# Side-chain substitutions in a minibinder against ribosomal protein eL31

The target was the archaeal large ribosomal subunit protein eL31.

Target sequence: MAEVVDERVYTVPLRDAKKAPLKKRAPRAVKALRQFIERHMKAEEVRIGNDVNEKIWERGIKKPPSKIRVRAVKYADGTVEVRLAE

Starting binder sequence: GDEEEARRNHRAMRGFIRLHRRIDRRLARLRAAASGGASQRLAEAITDSVYRILRRIMTAMIDAWDDSDD

Folding the sequences together gives this model.
């Protein structure tokens, strides 16, 4: 559909989410990932894949991972789609 | 309190993730049943539309919970 203009693999640190109140840790981790991709790929929109969201939430709202390895694909319209890397 | 809110939000996200997986399977069956031409294009349009909605829901949940206090 849209043409791919960039593709990167990142190991994104999510440790700062663990400084948040327990009820906000997993949400904060997802938001931190979104902000990381926005900064590093100059994304106009970041689409977090369900696989990524599931990974961050798999141990519950209180226990996001300390880091997550993702593949980010930027399209010509400025959208970046984020999936788990192998 | 905070503990109850955390449990509610956790359950809501788990429910969303399970719903998303169920929808994935149904959309895959829809695309597999499509036989090319117009039926293929329709299946793809439905798939794209459904995933746009799911992304909007997930984003709204995450942002609402992260923004619930300052």

All structures and outcomes here were computed rather than measured, and real binding may differ.

1. With M13I, the binder was expected to bind less tightly than the starting design, which remained the baseline. Met13, in the binder's first helix, had rested against target Trp57, whereas the mutant could not be placed reliably on the target. A side chain branched close to the backbone may fit that ring less well than flexible methionine.

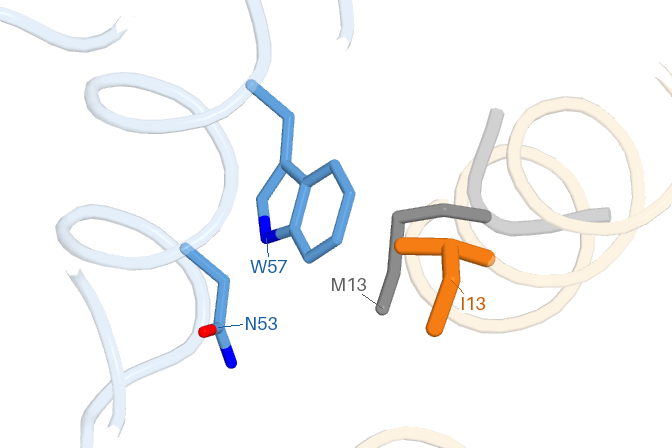
M13I near target Asn53 and Trp57, with the old side chain in gray, the new one in orange and target residues in blue. The close-ups each come from a single predicted structure, whose polar contacts are dashed; some don't hold up in repeat predictions, and the text doesn't count them.

2. Given R55D, predicted binding rose sharply. In the binder's second helix, Arg55 had held a positive charge beside target Arg47. Aspartate still touched Arg47, formed a salt bridge with target Arg34 and accepted a hydrogen bond from the backbone of target Ile48. Nearby, binder Arg52 paired with target Glu45, while binder Asp63 lost its bridge to Arg34. Replacing repulsion with attraction probably drove the gain, and this mutant became the baseline.

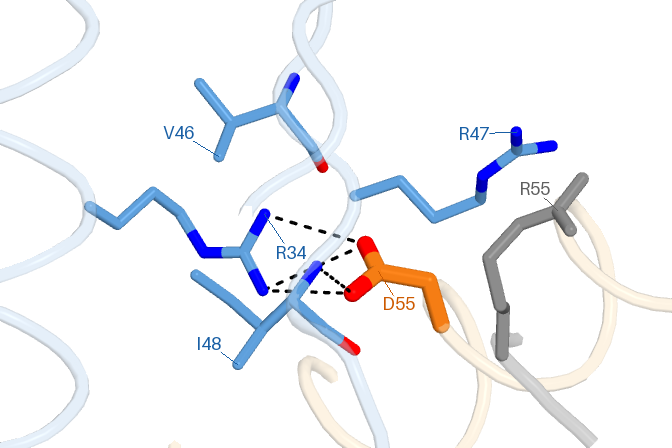
R55D with target Arg34, Val46, Arg47 and Ile48.

3. The W65M mutant was predicted to associate with the target more readily than the baseline, and was carried forward. Trp65, in the binder's second helix, had lain against target Trp57. Methionine reached both Trp57 and target Pro27, and binder Ile62 regained a contact with Trp57 that it had lost with R55D. The slimmer chain may have let these nonpolar surfaces settle together.

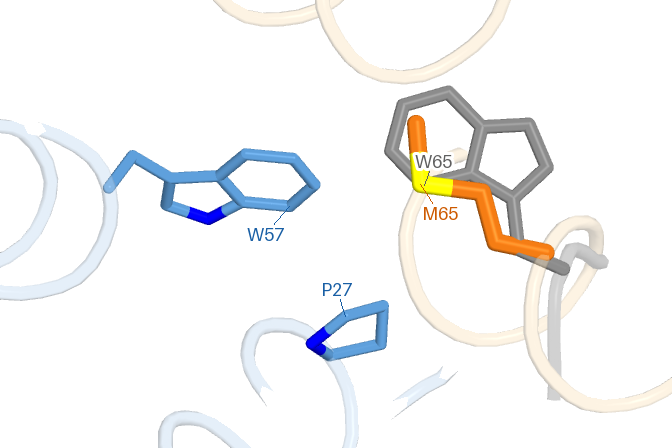
W65M beside target Pro27 and Trp57.

4. With M13L+S68D, the binder was expected to bind far less tightly, and neither substitution was kept. Binder Met13 had touched target Trp57, and binder Ser68, in the terminal loop, had made a backbone hydrogen bond to target Lys24. No dependable arrangement of the mutant complex emerged, so the loss could not be traced to a contact or assigned to either substitution.

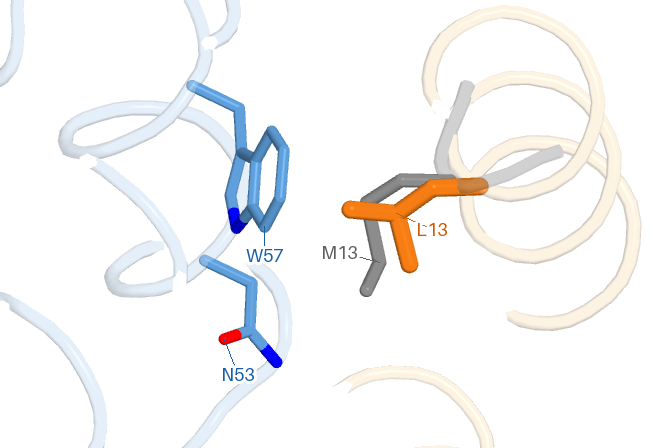
M13L near target Asn53 and Trp57.

5. Given I62V, computed binding stayed about level, and the baseline stood. Ile62, in the binder's second helix, had contacted target Pro27, Val30, Lys31 and Trp57. The shorter valine kept all but Trp57, while binder Met58 gained contact with Val30, perhaps in compensation.

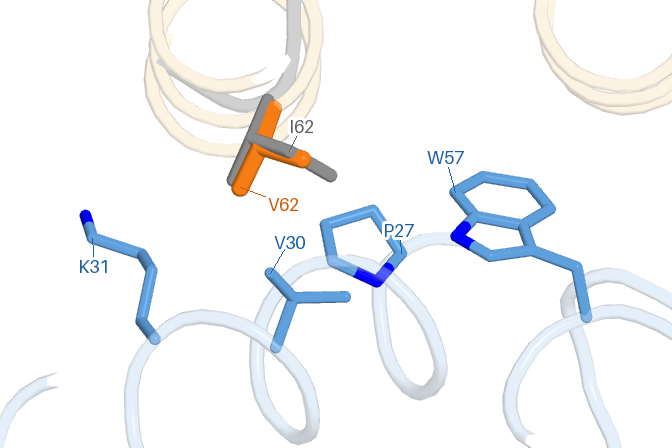
I62V among target Pro27, Val30, Lys31 and Trp57.

6. The R21T mutant was modelled as associating about as readily as the baseline, and was not retained. Arg21, in the binder's first helix, had formed a salt bridge with target Glu54; threonine instead hydrogen-bonded to target Asn50. One polar interaction apparently stood in for the other, or neither contributed much.

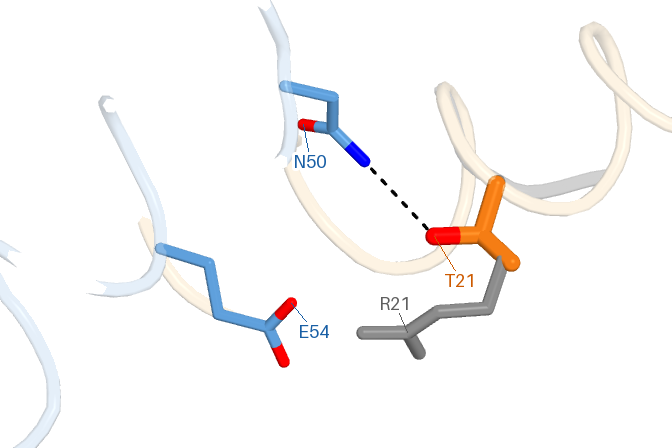
R21T with target Asn50 and Glu54.

7. With H20Y, the binder was expected to bind about as tightly, leaving the baseline unchanged. His20 in the binder's first helix had leaned on target Asn50, and tyrosine did the same. Its larger ring and hydroxyl group found no additional partner.

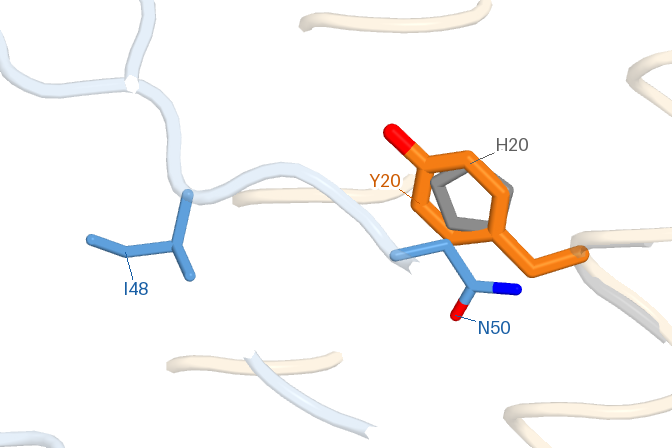
H20Y near target Ile48 and Asn50.

8. Predicted binding held roughly steady with I62L, and isoleucine stayed in the baseline. Leucine preserved the contacts with target Pro27, Val30 and Trp57 but not with target Lys31, against which binder Asp66 also ceased to pack. Together with the valine mutant, this suggested that the site accepted modest aliphatic side chains regardless of their branching.

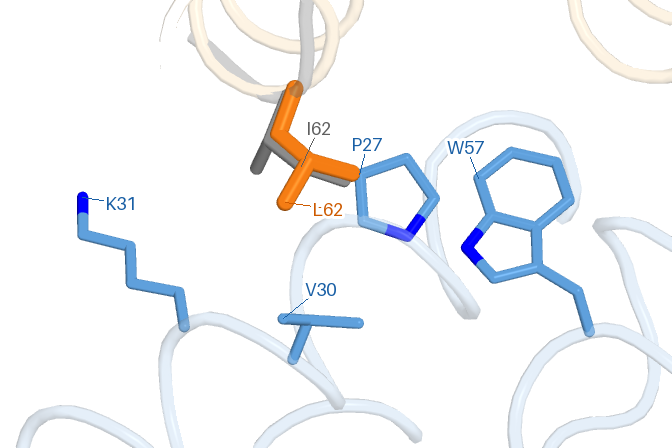
I62L among target Pro27, Val30, Lys31 and Trp57.

9. The H10S+D66L mutant was predicted to associate more readily, and became the baseline. In the binder's first helix, His10 had rested on target Gly60, whereas serine only grazed target Trp57 and Ile61. In its second helix, Asp66 had formed salt bridges with target Arg28 and Lys31; leucine lay against the same residues and also reached target Pro27. Arginine and lysine have long hydrocarbon stems, which may explain why a nonpolar partner could serve here. Neither substitution was tested alone, so the credit belonged to the pair.

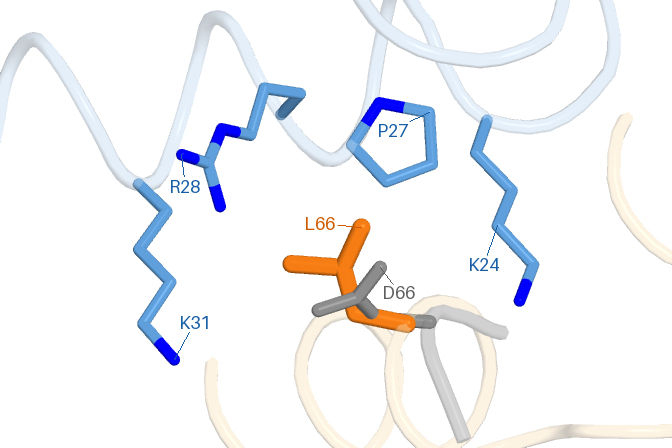
D66L with target Lys24, Pro27, Arg28 and Lys31.

10. With R52N, the binder was expected to hold the target about as tightly, and the substitution was not kept. Arg52, in the binder's second helix, had paired with target Glu45 while sitting near the like charge of target Arg47. Asparagine hydrogen-bonded to Arg47, which binder Tyr51 now also touched. Losing an attraction and a repulsion together may have left little net change.

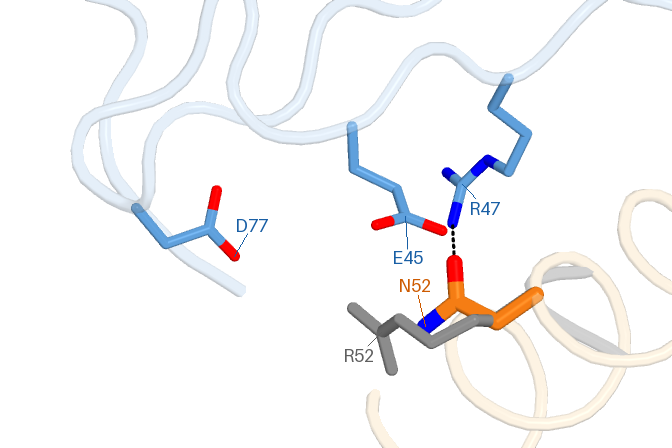
R52N near target Glu45, Arg47 and Asp77.

11. Given F16L+M58R, predicted binding dropped, and the baseline stood. Phe16 in the binder's first helix had only brushed target Asn53, and leucine made no lasting contact. Met58 in its second helix had nestled against target Ile48 and Asn53. Arginine kept the Asn53 contact and hydrogen-bonded to the Ile48 backbone, but brought positive charge close to target Arg34. That repulsion was a plausible cause, although F16L could have contributed.

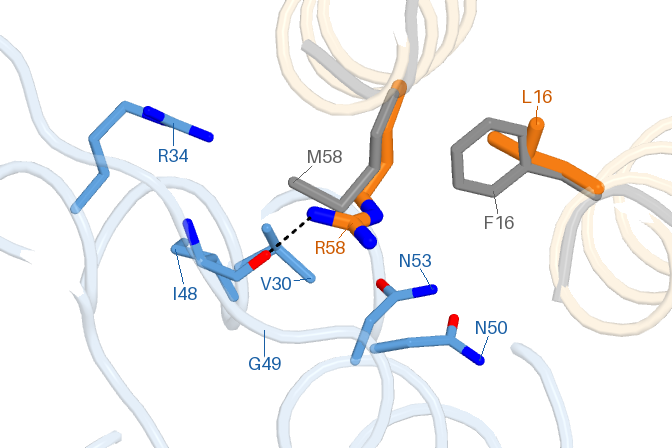
F16L+M58R with target Val30, Arg34, Ile48, Gly49, Asn50 and Asn53.

12. The I62W+D63H mutant was computed to associate less readily than the baseline, and was set aside. Binder Ile62 had touched target Pro27 and Val30; tryptophan kept Val30, left Pro27 and extended to target Ile48 and Asn53, hydrogen-bonding to the latter. Binder Asp63 had scarcely reached target Lys31, and histidine had no stable partner. Binder Asp48, Arg52 and Asp55 all lost salt bridges. The bulky indole may have displaced the second helix, but its effect was not isolated.

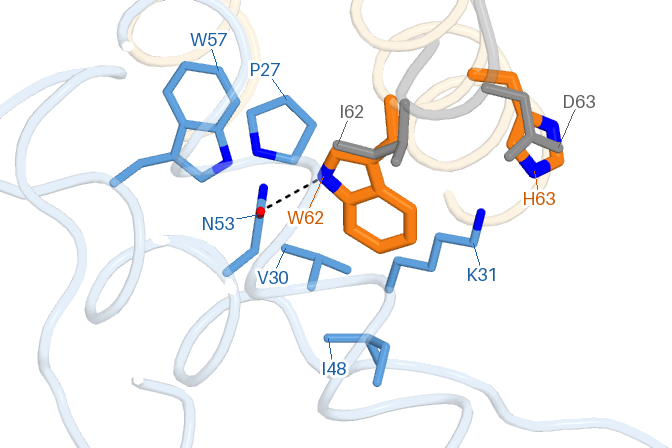
I62W+D63H with target Pro27, Val30, Lys31, Ile48, Asn53 and Trp57.

13. With I17N, the binder was expected to bind less tightly, so isoleucine was retained. Ile17, in the binder's first helix, had packed against target Glu54 and made a backbone hydrogen bond to target Asn50. Asparagine still touched Glu54 but bonded to target Asn53 instead. That bond probably did not repay the cost of withdrawing an amide from water, and asparagine also tends to destabilize helices.

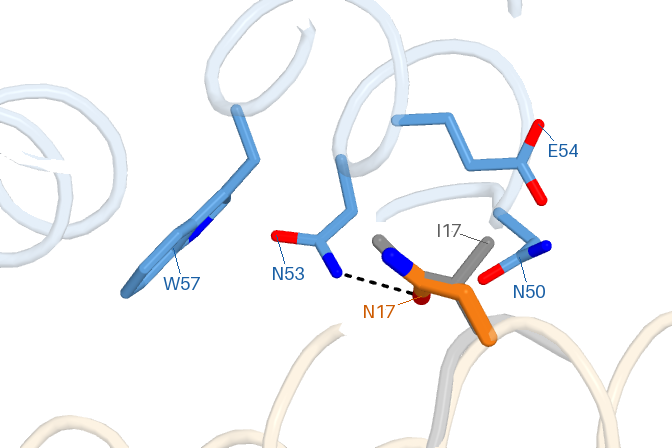
I17N among target Asn50, Asn53, Glu54 and Trp57.

14. Given R14A+R21K, modelled binding stayed about level, and the baseline was unchanged. Position 14 in the binder's first helix made no persistent contact as either arginine or alanine. At binder position 21, lysine reproduced the salt bridge to target Glu54, consistent with an exchange that conserved charge.

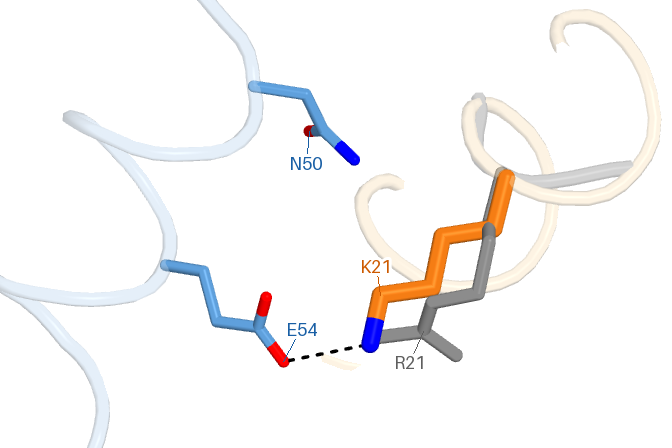
R21K beside target Asn50 and Glu54.

15. The M13I mutant, remade from the current baseline, was predicted to associate less readily and was not kept. This time the contacts could be read: isoleucine touched target Trp57, as methionine had. Binder Met58 lost contact with target Ile48, while binder Ile17 and Tyr51 gained contacts with target Asn53 and Arg47, respectively. Merely reaching Trp57 seemed insufficient, and the shape of the side chain may have influenced how both helices sat.

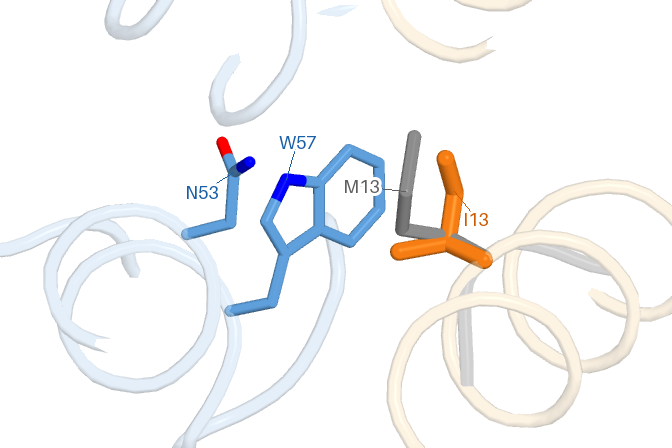
M13I with target Asn53 and Trp57.

16. With D69P, the binder was expected to bind more tightly, and this mutant became the baseline. Asp69, in the binder's terminal loop, had lacked a consistent partner, whereas Pro69 made a backbone hydrogen bond to target Lys23. Binder Glu5 also came to rest on Lys23, binder Ser10 bonded to the backbone of target Ile61, and binder Ile17 met target Asn53. Proline restricts backbone motion and may have held the tail in a suitable conformation.

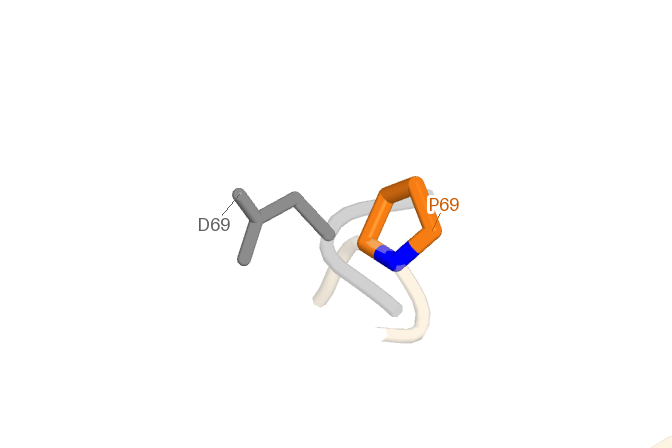
D69P, with no target residue near enough to be drawn.

17. Given H20Q+I62V, predicted binding remained about the same, and neither substitution was carried forward. Binder Gln20 kept histidine's contact with target Asn50 and added hydrogen bonds to it and to target Asn53, while valine at binder position 62 again fell short of target Trp57. Among other adjustments, binder Asp24 gained a hydrogen bond to Asn50, but binder Ser10 and Ile17 lost their hydrogen bonds to the target. Gains and losses appeared to balance.

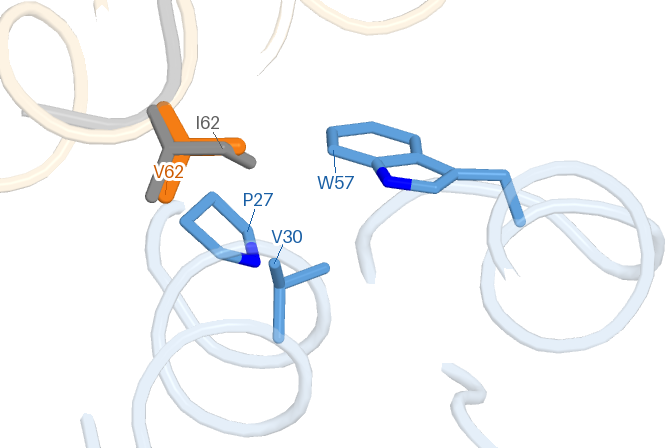
I62V near target Pro27, Val30 and Trp57.

18. The M58Q mutant was predicted to associate less readily than the baseline, and was discarded. Glutamine gave up the packing of binder Met58 against target Ile48 and Asn53 for a hydrogen bond to target Arg34. Binder Asp63 gained a salt bridge with target Lys31, and binder Ala6 lost touch with target Lys23. Like arginine earlier, glutamine failed to pack against Ile48, suggesting that this position called for a nonpolar side chain.

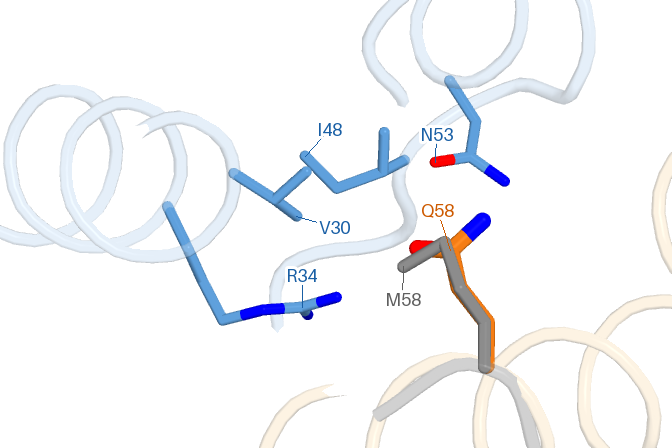
M58Q with target Val30, Arg34, Ile48 and Asn53.

The best design overall carried H10S+R55D+W65M+D66L+D69P. Its interface was modelled with confidence, and it was predicted to bind far better than the starting design.

Final binder sequence: GDEEEARRNSRAMRGFIRLHRRIDRRLARLRAAASGGASQRLAEAITDSVYRILDRIMTAMIDAMLDSPD

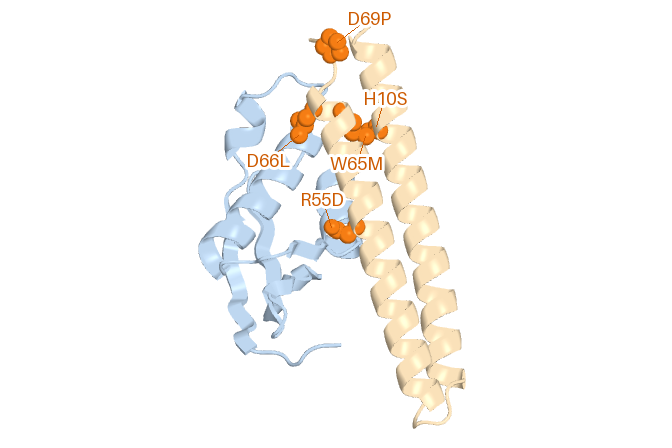
The whole final complex, with the target in pale blue, the binder in pale orange and the side chains changed from the start as orange spheres.

For this target, the predictions favored a nonpolar core with well-matched charges beside it. Binder Met13, Ile62 and Met65 covered the patch formed by target Pro27, Val30 and Trp57, while binder Ile17 and Met58 packed around target Ile48, Asn53 and Glu54. The largest predicted gain came from aspartate at binder position 55, facing target Arg34 and Arg47. In the binder, methionine was also preferred to tryptophan at 65, proline was favored at 69, and Ser10 and Leu66 were favored as a pair. Position 62 accepted isoleucine, valine or leucine, and positions 14, 20, 21 and 52 tolerated the alternatives tried.

The predictions argued against arginine at binder position 55, isoleucine at 13, and polar side chains at 17 or 58, even when these formed new hydrogen bonds. Leucine at 13, arginine at 58 and tryptophan at 62 were also suspect, although each was seen only alongside another substitution.